# Side-chain replacements in a nanobody against a KEOPS complex subunit

The target was a KEOPS complex subunit from Thermoprotei.

Target sequence: MKAKVTLMLKFRSAKEALTVSSALKPDNLFVKENMRIIQYVKGDLLIVDVEVYGVNDAVGTLKNTVDEILAHIKSIEKVFEKLETV

Starting nanobody, numbered sequentially along the chain: EVQLVESGGGLVRAGGSLRLSCAASLRGGVIILAPMGWFRQDPGKEREFVAAIDMLDGDTSYPDSVKGRFTISKDNARNAVYLQMNNLKPEDTAVYYCAVFLSEDYKSGDYGYWGQGTQVTVSS

Computed backbone of the complex, before any changes:
């Protein structure tokens, strides 16, 4: 069973997109079993490709992963907002 | 989290038309690039795939039961899809759900995200 999605996230600048992408990468290093995550930056866009395969609930697994990625990005953005106001 | 919000359902006489709308509600600036579309379900029946559109290339898919009568369209900027339903029949009566299809097999019934649904009732 296979499930996949691409997320496209627009930021205010290429610098912000690169900064968020760099902060996100360590969490994706060890998700290669039954899952492939590719992320890259194109201008002010962060693109995240997620594919899940070889598990019984690929759709559910993918859905959980997407929710985690989005939550993590929100947390990273909150940290950067605090640093900008201090 | 991804939330889908449907609208446009209602009561219509046979032969009439309705247009359903659905938008994915995400944090600002996020677009999901997976096929989106619709399925429908009557109480006590299995889900029936109704329409899908590839959000990148615009390719559409319909079952024979609605082909020629229903048209799906998209608005990538709003992360939204629309279903134009023409020449409605009493057998089209169902709850219509908007979905993001994470599985490659739309007919499996294992959709990734779907909304609360909107009732379409077609009276004879």
């Amino acid at each position: 069973m296979k499930a996949k999605v691409t997320l496209m996230l627009k930021f205010r600048s290429a610098k912000e997109a690169l900064t968020v992408s760099s902060a996100l990468k360590p969490d994706n290093l060890f998700v290669k079993e039954n899952m492939r995550i590719i992320q890259y930056v194109k201008g002010d866009l962060l693109i995240v490709d997620v594919e899940v395969y070889g598990v019984n609930d690929a759709v559910g697994t993918l859905k959980n992963t997407v929710d985690e990625i989005l939550a993590h990005i929100k947390s990273i953005e909150k940290v950067f907002e605090k640093l900008e106001t201090v | 989290e991804v939330q889908l919000v449907e609208s446009g359902g209602g009561l219509v006489r046979a032969g009439g038309s309705l247009r359903l709308s659905c938008a994915a509600s995400l944090r600002g600036g996020v677009i999901i690039l997976a096929p989106m579309g619709w399925f429908r379900q009557d109480p006590g029946k299995e889900r029936e795939f109704v329409a899908a559109i590839d959000m990148l290339d615009g390719d559409t898919s319909y079952p024979d039961s609605v082909k020629g009568r229903f048209t799906i369209s998209k608005d990538n900027a709003r992360n939204a899809v629309y279903l134009q339903m023409n020449n409605l029949k009493p057998e089209d009566t169902a709850v219509y759900y908007c979905a993001v299809f994470l599985s490659e097999d739309y007919k499996s019934g294992d959709y990734g995200y779907w909304g609360q649904g909107t009732q379409v009732t077609v009276s004879s």

All structures and binding outcomes were computed rather than measured.

## L102F/D110Y/Y111F/Y113G

Modelled against the target, L102F/D110Y/Y111F/Y113G showed a large loss in affinity relative to the starting baseline. In the binder's CDR3, Leu102 had formed a backbone hydrogen bond with target Lys4 and nestled against Val5, Val59 and Leu62. Binder Tyr113 had rested on target Lys63, while Asp110 and Tyr111 were peripheral. The variant could not be placed reliably. Crowding by Phe102 or removal of the Tyr113 ring may have been responsible.

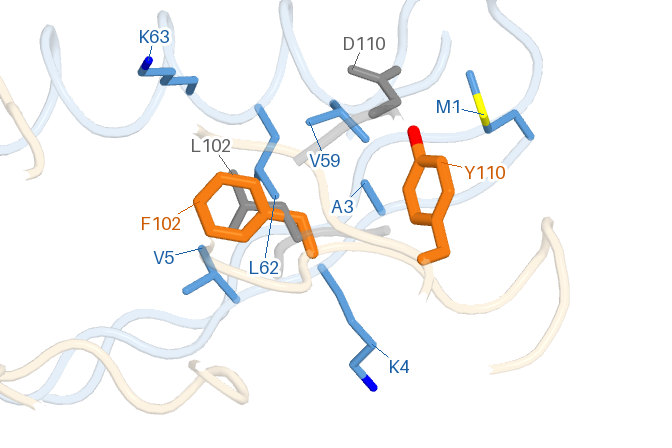
L102F and D110Y near target Met1, Val5, Val59 and Leu62, with old side chains in gray, new ones in orange and target residues in blue. Here and below, any dashes link polar atoms that lie close in one sampled model; only those that persist from model to model count as bonds in the text.

## L26Y/I32L/S103G/G112E

The complex bearing L26Y/I32L/S103G/G112E was predicted to be looser than the baseline complex, and its geometry was uncertain. Binder Leu26 in CDR1 had made no lasting contact, Ile32 had brushed target residues 5 to 7, and Ser103 had grazed Lys2 and Val59. The backbone of binder Gly112 had hydrogen-bonded to target Lys63. Exchanging glycines alters a loop's flexibility, which may have unsettled CDR3.

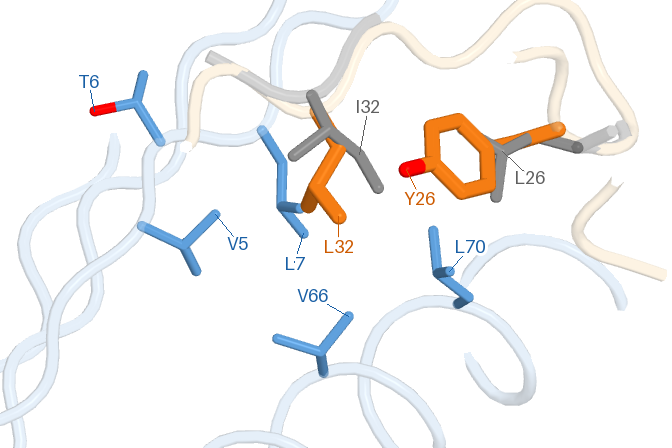
I32L and L26Y with target Val5, Thr6, Leu7, Val66 and Leu70.

## R27H/E104D/D110M/Y113D

Of the baseline and R27H/E104D/D110M/Y113D, the better predicted binder was the baseline. Binder Arg27 had formed a salt bridge with target Glu77, Glu104 had lain against Lys2, and Tyr113 against Lys63; Asp110 had contributed little contact. No dependable binding mode emerged. Histidine is shorter than arginine and mostly neutral, and aspartate lacks tyrosine's broad face, so either could have mattered.

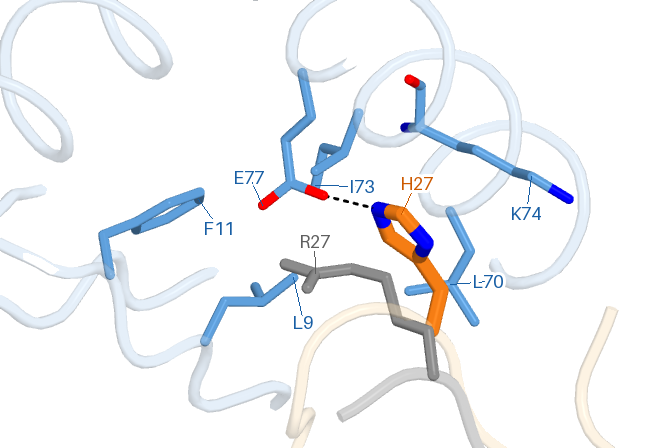
R27H with target Leu9, Phe11, Leu70, Lys74 and Glu77.

## L26V

The L26V variant was predicted to be about as good a binder as the baseline. Neither leucine nor the smaller valine at this CDR1 position held a persistent contact with the target, so there was apparently little to lose. Leu26 was retained.

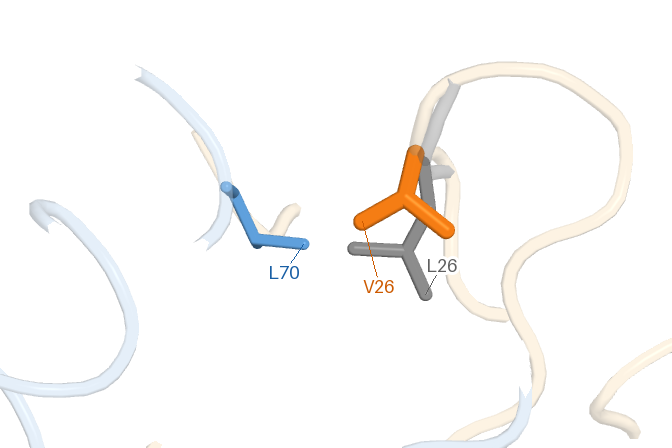
L26V beside target Leu70.

## L33K

Versus the baseline, L33K was expected to bind about equally well. Like leucine, binder Lys33 formed a backbone hydrogen bond with target Thr6 and lay against Thr6 and Met8. Its hydrocarbon stem presumably stood in for leucine. Binder Tyr113 gained a hydrogen bond to the target's Lys63 backbone without evident benefit, and Leu33 stayed.

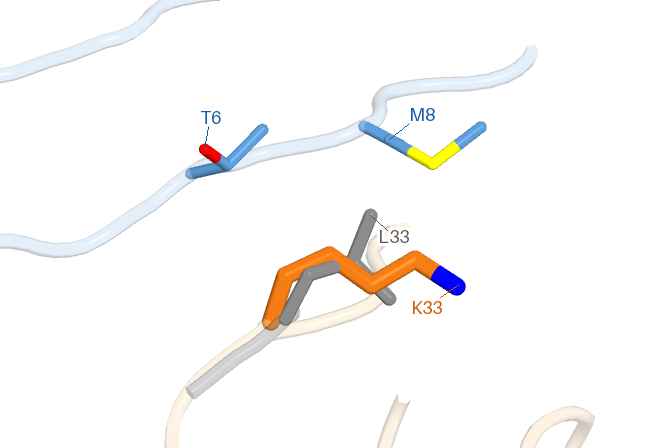
L33K with target Thr6 and Met8.

## I31K

Variant I31K showed a computed gain in affinity and became the baseline. Binder Ile31 had engaged Met8, on a target β-strand, through a backbone hydrogen bond. Lysine kept that bond and also packed against the methionine. The likely advantage was a long, flexible side chain that could reach a surface the compact, β-branched isoleucine had missed.

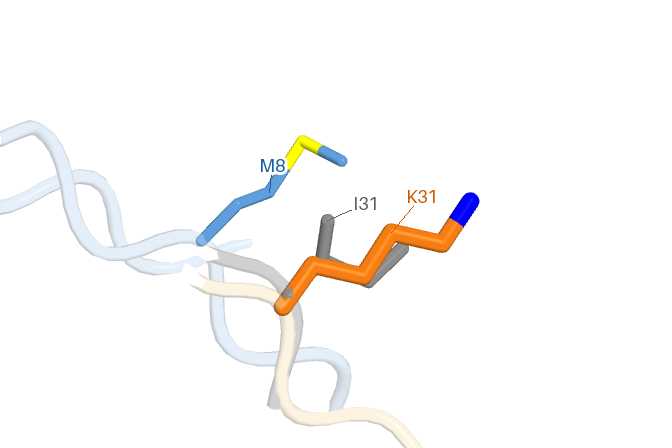
I31K beside target Met8.

## V30I/K31T

With V30I/K31T, the modelled complex was tighter than before, and both replacements were carried forward. Binder Val30 had contacted target Leu9, whereas the larger isoleucine also reached Leu70 on a helix. Thr31 preserved lysine's contacts with Met8. Elsewhere, binder Arg27 settled against target Glu77, and Glu104 lost its packing with Lys2. The added hydrophobic contact was a plausible cause, although neither replacement was tested alone.

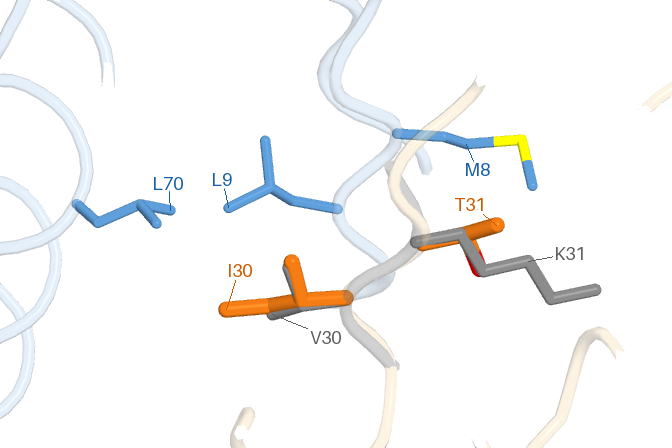
K31T and V30I with target Met8, Leu9 and Leu70.

## T31Q

Between the baseline and T31Q, the predictions preferred the variant, which became the new baseline. Glutamine made the same backbone bond and packing with target Met8 as threonine, but neighboring binder Ile32 now rested against target Leu7. As with I31K, a longer side chain had replaced a β-branched one, perhaps letting this stretch of CDR1 sit more snugly along the target strand.

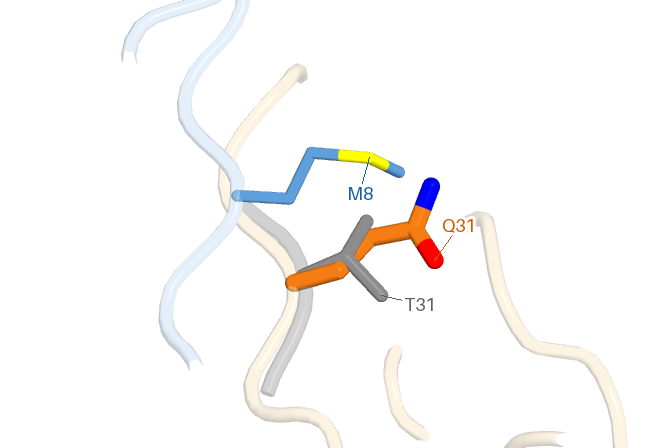
T31Q beside target Met8.

## R27V/L33I/A34D/Y113F

R27V/L33I/A34D/Y113F was a far worse predicted binder than the baseline. Binder Val27 touched target Lys74 but lost arginine's salt bridge with Glu77 and its hydrogen bond to the Lys10 backbone. Ile33 gave up the backbone bond with target Thr6, against which Asp34 now lay, and Ile32 lost its packing with Leu7.

In CDR3, binder Phe113 contacted target Lys63 and Val66 but, lacking a hydroxyl, made neither of tyrosine's hydrogen bonds to Asp67 and the Lys63 backbone. The new packing apparently could not offset these combined losses.

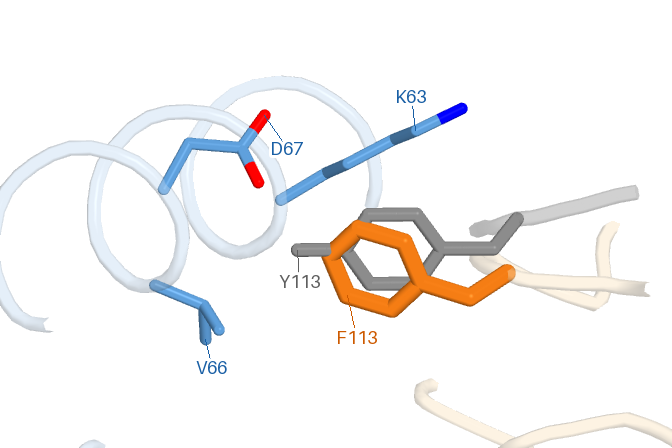
Y113F with target Lys63, Val66 and Asp67.

## I30N/S103P/Y111S/Y113N

Compared with the baseline, I30N/S103P/Y111S/Y113N was predicted to bind much worse, and no trustworthy pose was found. Asparagine is a poor substitute both for binder Ile30, which had contacted target Leu9 and Leu70, and for the Tyr113 ring beside Lys63. Binder Ser103 and Tyr111 had only skimmed the target, but proline could have distorted the backbone next to Leu102. These possibilities could not be separated.

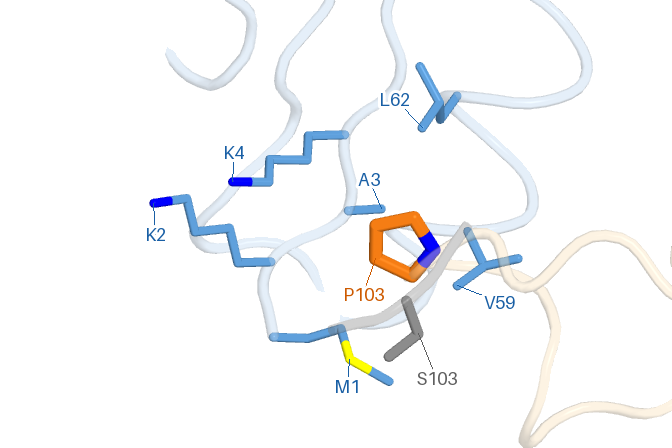
S103P, laid onto the baseline's pose, with target Met1, Lys2, Lys4 and Val59.

## R27Q/E104R

Variant R27Q/E104R gave a large computed loss in affinity. Binder Gln27 hydrogen-bonded to the target's Leu70 backbone and lay against Lys74, in place of arginine's links to Glu77 and Lys10. Binder Glu104 had lightly touched target Lys2 and Lys4, whereas Arg104 made no stable contact. Charge offered an explanation at both sites: one replacement removed a salt bridge, and the other put a positive group near lysines.

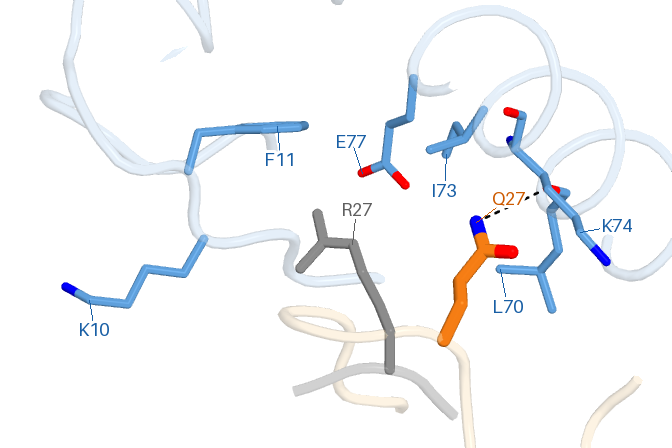
R27Q with target Lys10, Leu70, Lys74 and Glu77.

## L56P/D105T/K107R/Y111A

The complex bearing L56P/D105T/K107R/Y111A was predicted to be tighter, and all four replacements entered the baseline. Binder position 56 in CDR2 and positions 105 and 107 in CDR3 had no regular target contact before or after. Ala111, like tyrosine, only grazed target Val59. Binder Ser103 gained a hydrogen bond to the target's Lys2 backbone, while Asp110 lost its packing with Val59. The effect may have been indirect, through loop shape, and could not be assigned to any one replacement.

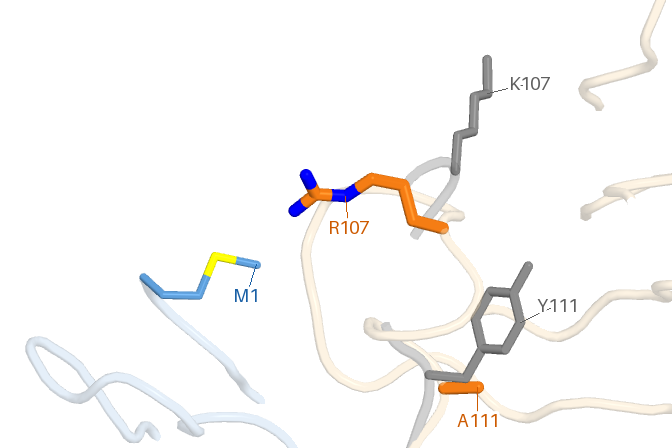
Y111A and K107R with target Met1.

## G29D/Q31V

Of the baseline and G29D/Q31V, the baseline was by far the better predicted binder. Binder Asp29 kept glycine's backbone bond with target Lys10 and added packing there, but brought its negative charge close to Glu77. Binder Arg27 also lost its bond to the Lys10 backbone. Val31 retained glutamine's contacts with target Met8. Repulsion was a likely cause, though the return to β-branching at position 31 may have contributed.

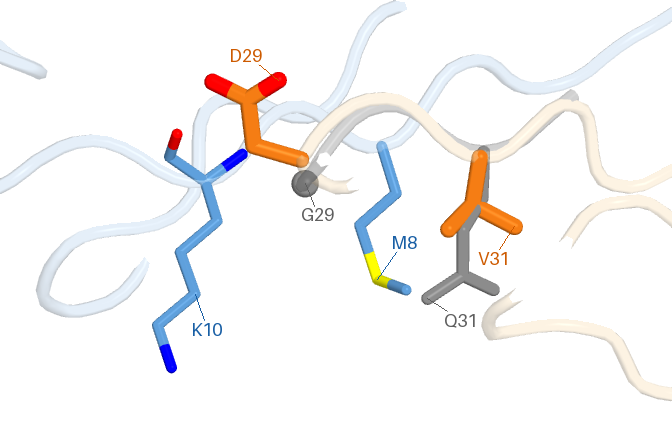
G29D and Q31V with target Met8 and Lys10.

## A111L

The A111L variant was a worse modelled binder than the baseline. Despite its size, leucine touched target Val59 only lightly, as alanine had. Binder Gly112 gained a backbone bond to target Lys63, but Ser103 and Tyr113 lost their hydrogen bonds to Lys2 and Asp67, respectively, and Ile32 lost its packing with Leu7. The bulkier residue seemed to shift the fit without adding useful contact of its own.

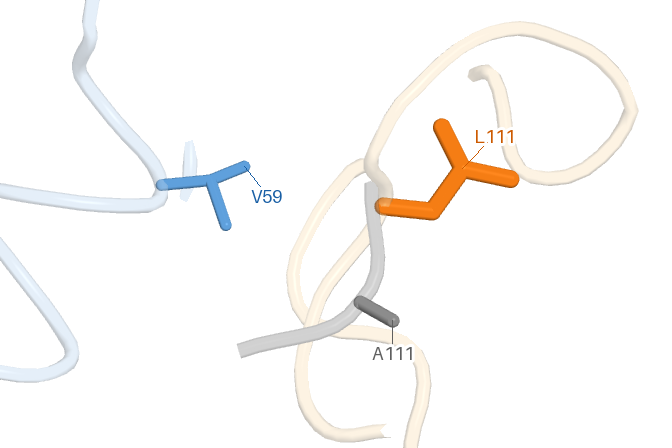
A111L beside target Val59.

## Q31L

Versus the baseline, Q31L was predicted to bind about equally well. Leucine preserved the backbone bond and packing with target Met8, and binder Leu33 also came to rest on that methionine. Glutamine's amide therefore appeared dispensable. What the two residues share is reach without β-branching. Gln31 was kept.

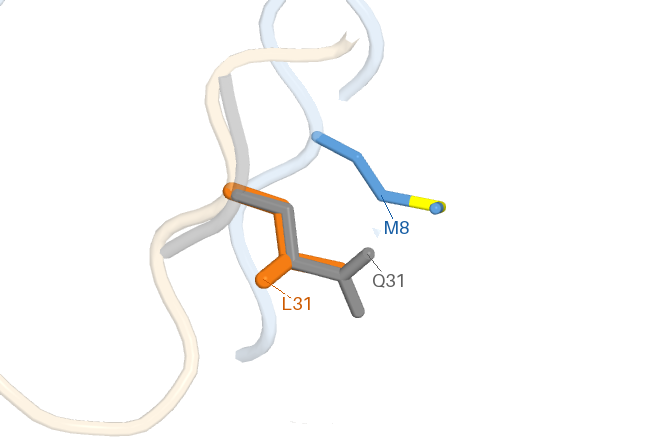
Q31L beside target Met8.

## L26V in the later baseline

Variant L26V again showed essentially no change in computed affinity. Binder Leu26 now brushed target Leu70, and valine lost that marginal contact, while Tyr113 gained a hydrogen bond to the target's Lys63 backbone. Neither difference seemed to count for much, and the baseline stood.

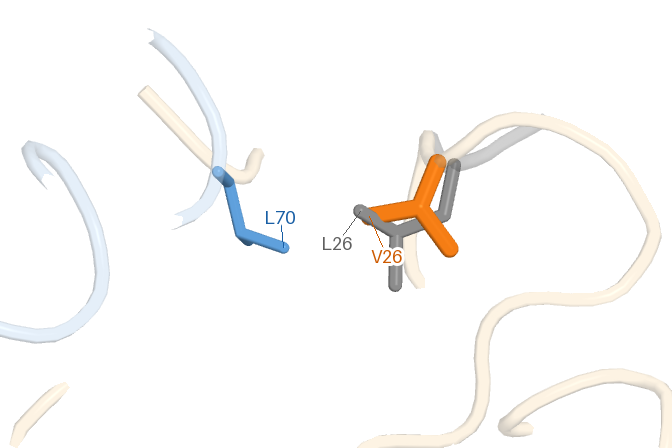
L26V in the later baseline, beside target Leu70.

## I32V/L102H

The complex bearing I32V/L102H was expected to be far looser than the baseline complex, with no well-defined arrangement. Binder Ile32 had lain against target Leu7, and Leu102 had sat among Val5, Val59, Leu62 and Lys63 while bonding to the Lys4 backbone. Valine shortened the first side chain, and histidine brought a polar ring into a largely hydrophobic site. The latter seemed the more disruptive, but it was not tested alone.

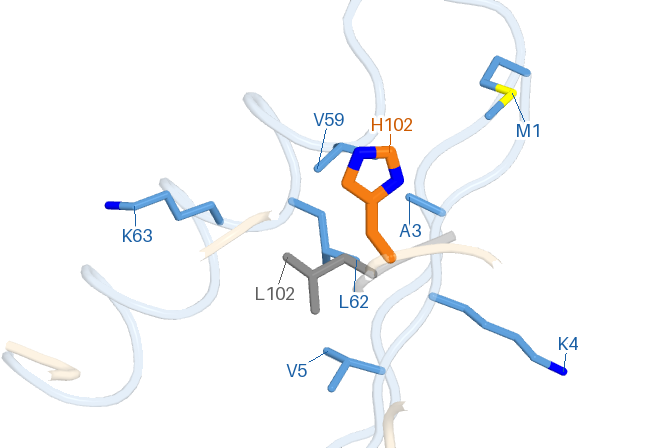
L102H, laid onto the baseline's pose, with target Lys4, Val5, Val59, Leu62 and Lys63.

## S103D/A111G

Between the baseline and S103D/A111G, the predictions favored the baseline. Binder Asp103 lost serine's hydrogen bond to the target's Lys2 backbone and lay against Val59, a nonpolar neighbor ill suited to a carboxylate. Gly111 still grazed Val59 but may have loosened the loop. In CDR1, Arg27 lost its bond to target Lys10, and Ile32 its packing with Leu7.

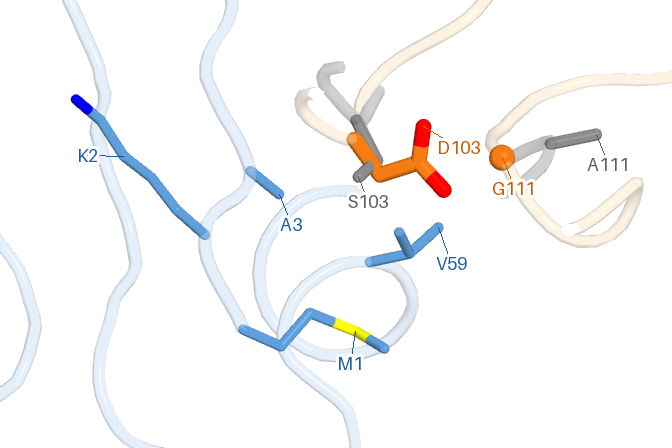
S103D and A111G with target Met1, Lys2, Ala3 and Val59.

## The final design and what the target favors

The best design carried V30I/I31Q/L56P/D105T/K107R/Y111A. It was predicted to bind far better than the starting nanobody, with a confidently modelled interface.

Final sequence: EVQLVESGGGLVRAGGSLRLSCAASLRGGIQILAPMGWFRQDPGKEREFVAAIDMPDGDTSYPDSVKGRFTISKDNARNAVYLQMNNLKPEDTAVYYCAVFLSETYRSGDAGYWGQGTQVTVSS

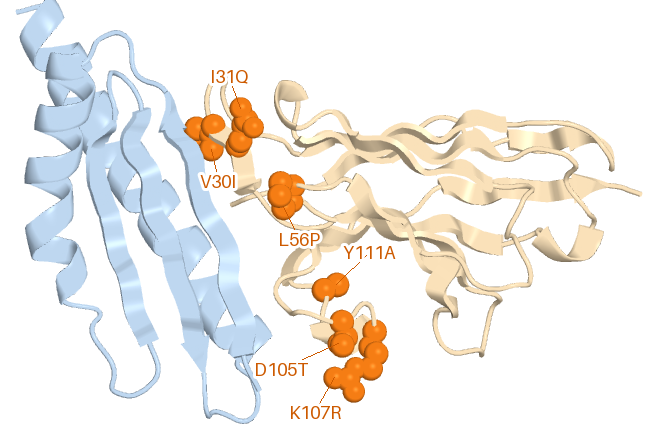
The whole final complex, with the target in pale blue, the binder in pale orange and side chains that differ from the start as orange spheres.

The predictions favored a binder that followed the target's β-strand, with backbone hydrogen bonds from Gly29, Gln31, Leu33 and Leu102 to target Lys10, Met8, Thr6 and Lys4, respectively. Aliphatic side chains supplied the packing: Ile30 against target Leu9 and Leu70, Ile32 against Leu7, and Leu102 among Val5, Val59 and Leu62. Beside target Met8, binder position 31 did well with a longer side chain lacking β-branching, whether glutamine or leucine. Position 33 accepted leucine or lysine, and position 26 leucine or valine.

The favored polar residues were binder Arg27, paired with target Glu77; Ser103, bonded to the Lys2 backbone; and Tyr113, resting on Lys63 and bonded to Asp67.

The predictions argued against enlarging Ala111 to leucine. They also disfavored designs that removed Arg27 or Tyr113, put a ring at position 102, placed an acid at 29 or 103, or reversed the charge at 104, although those warnings rested on combined replacements and were less certain for any single position.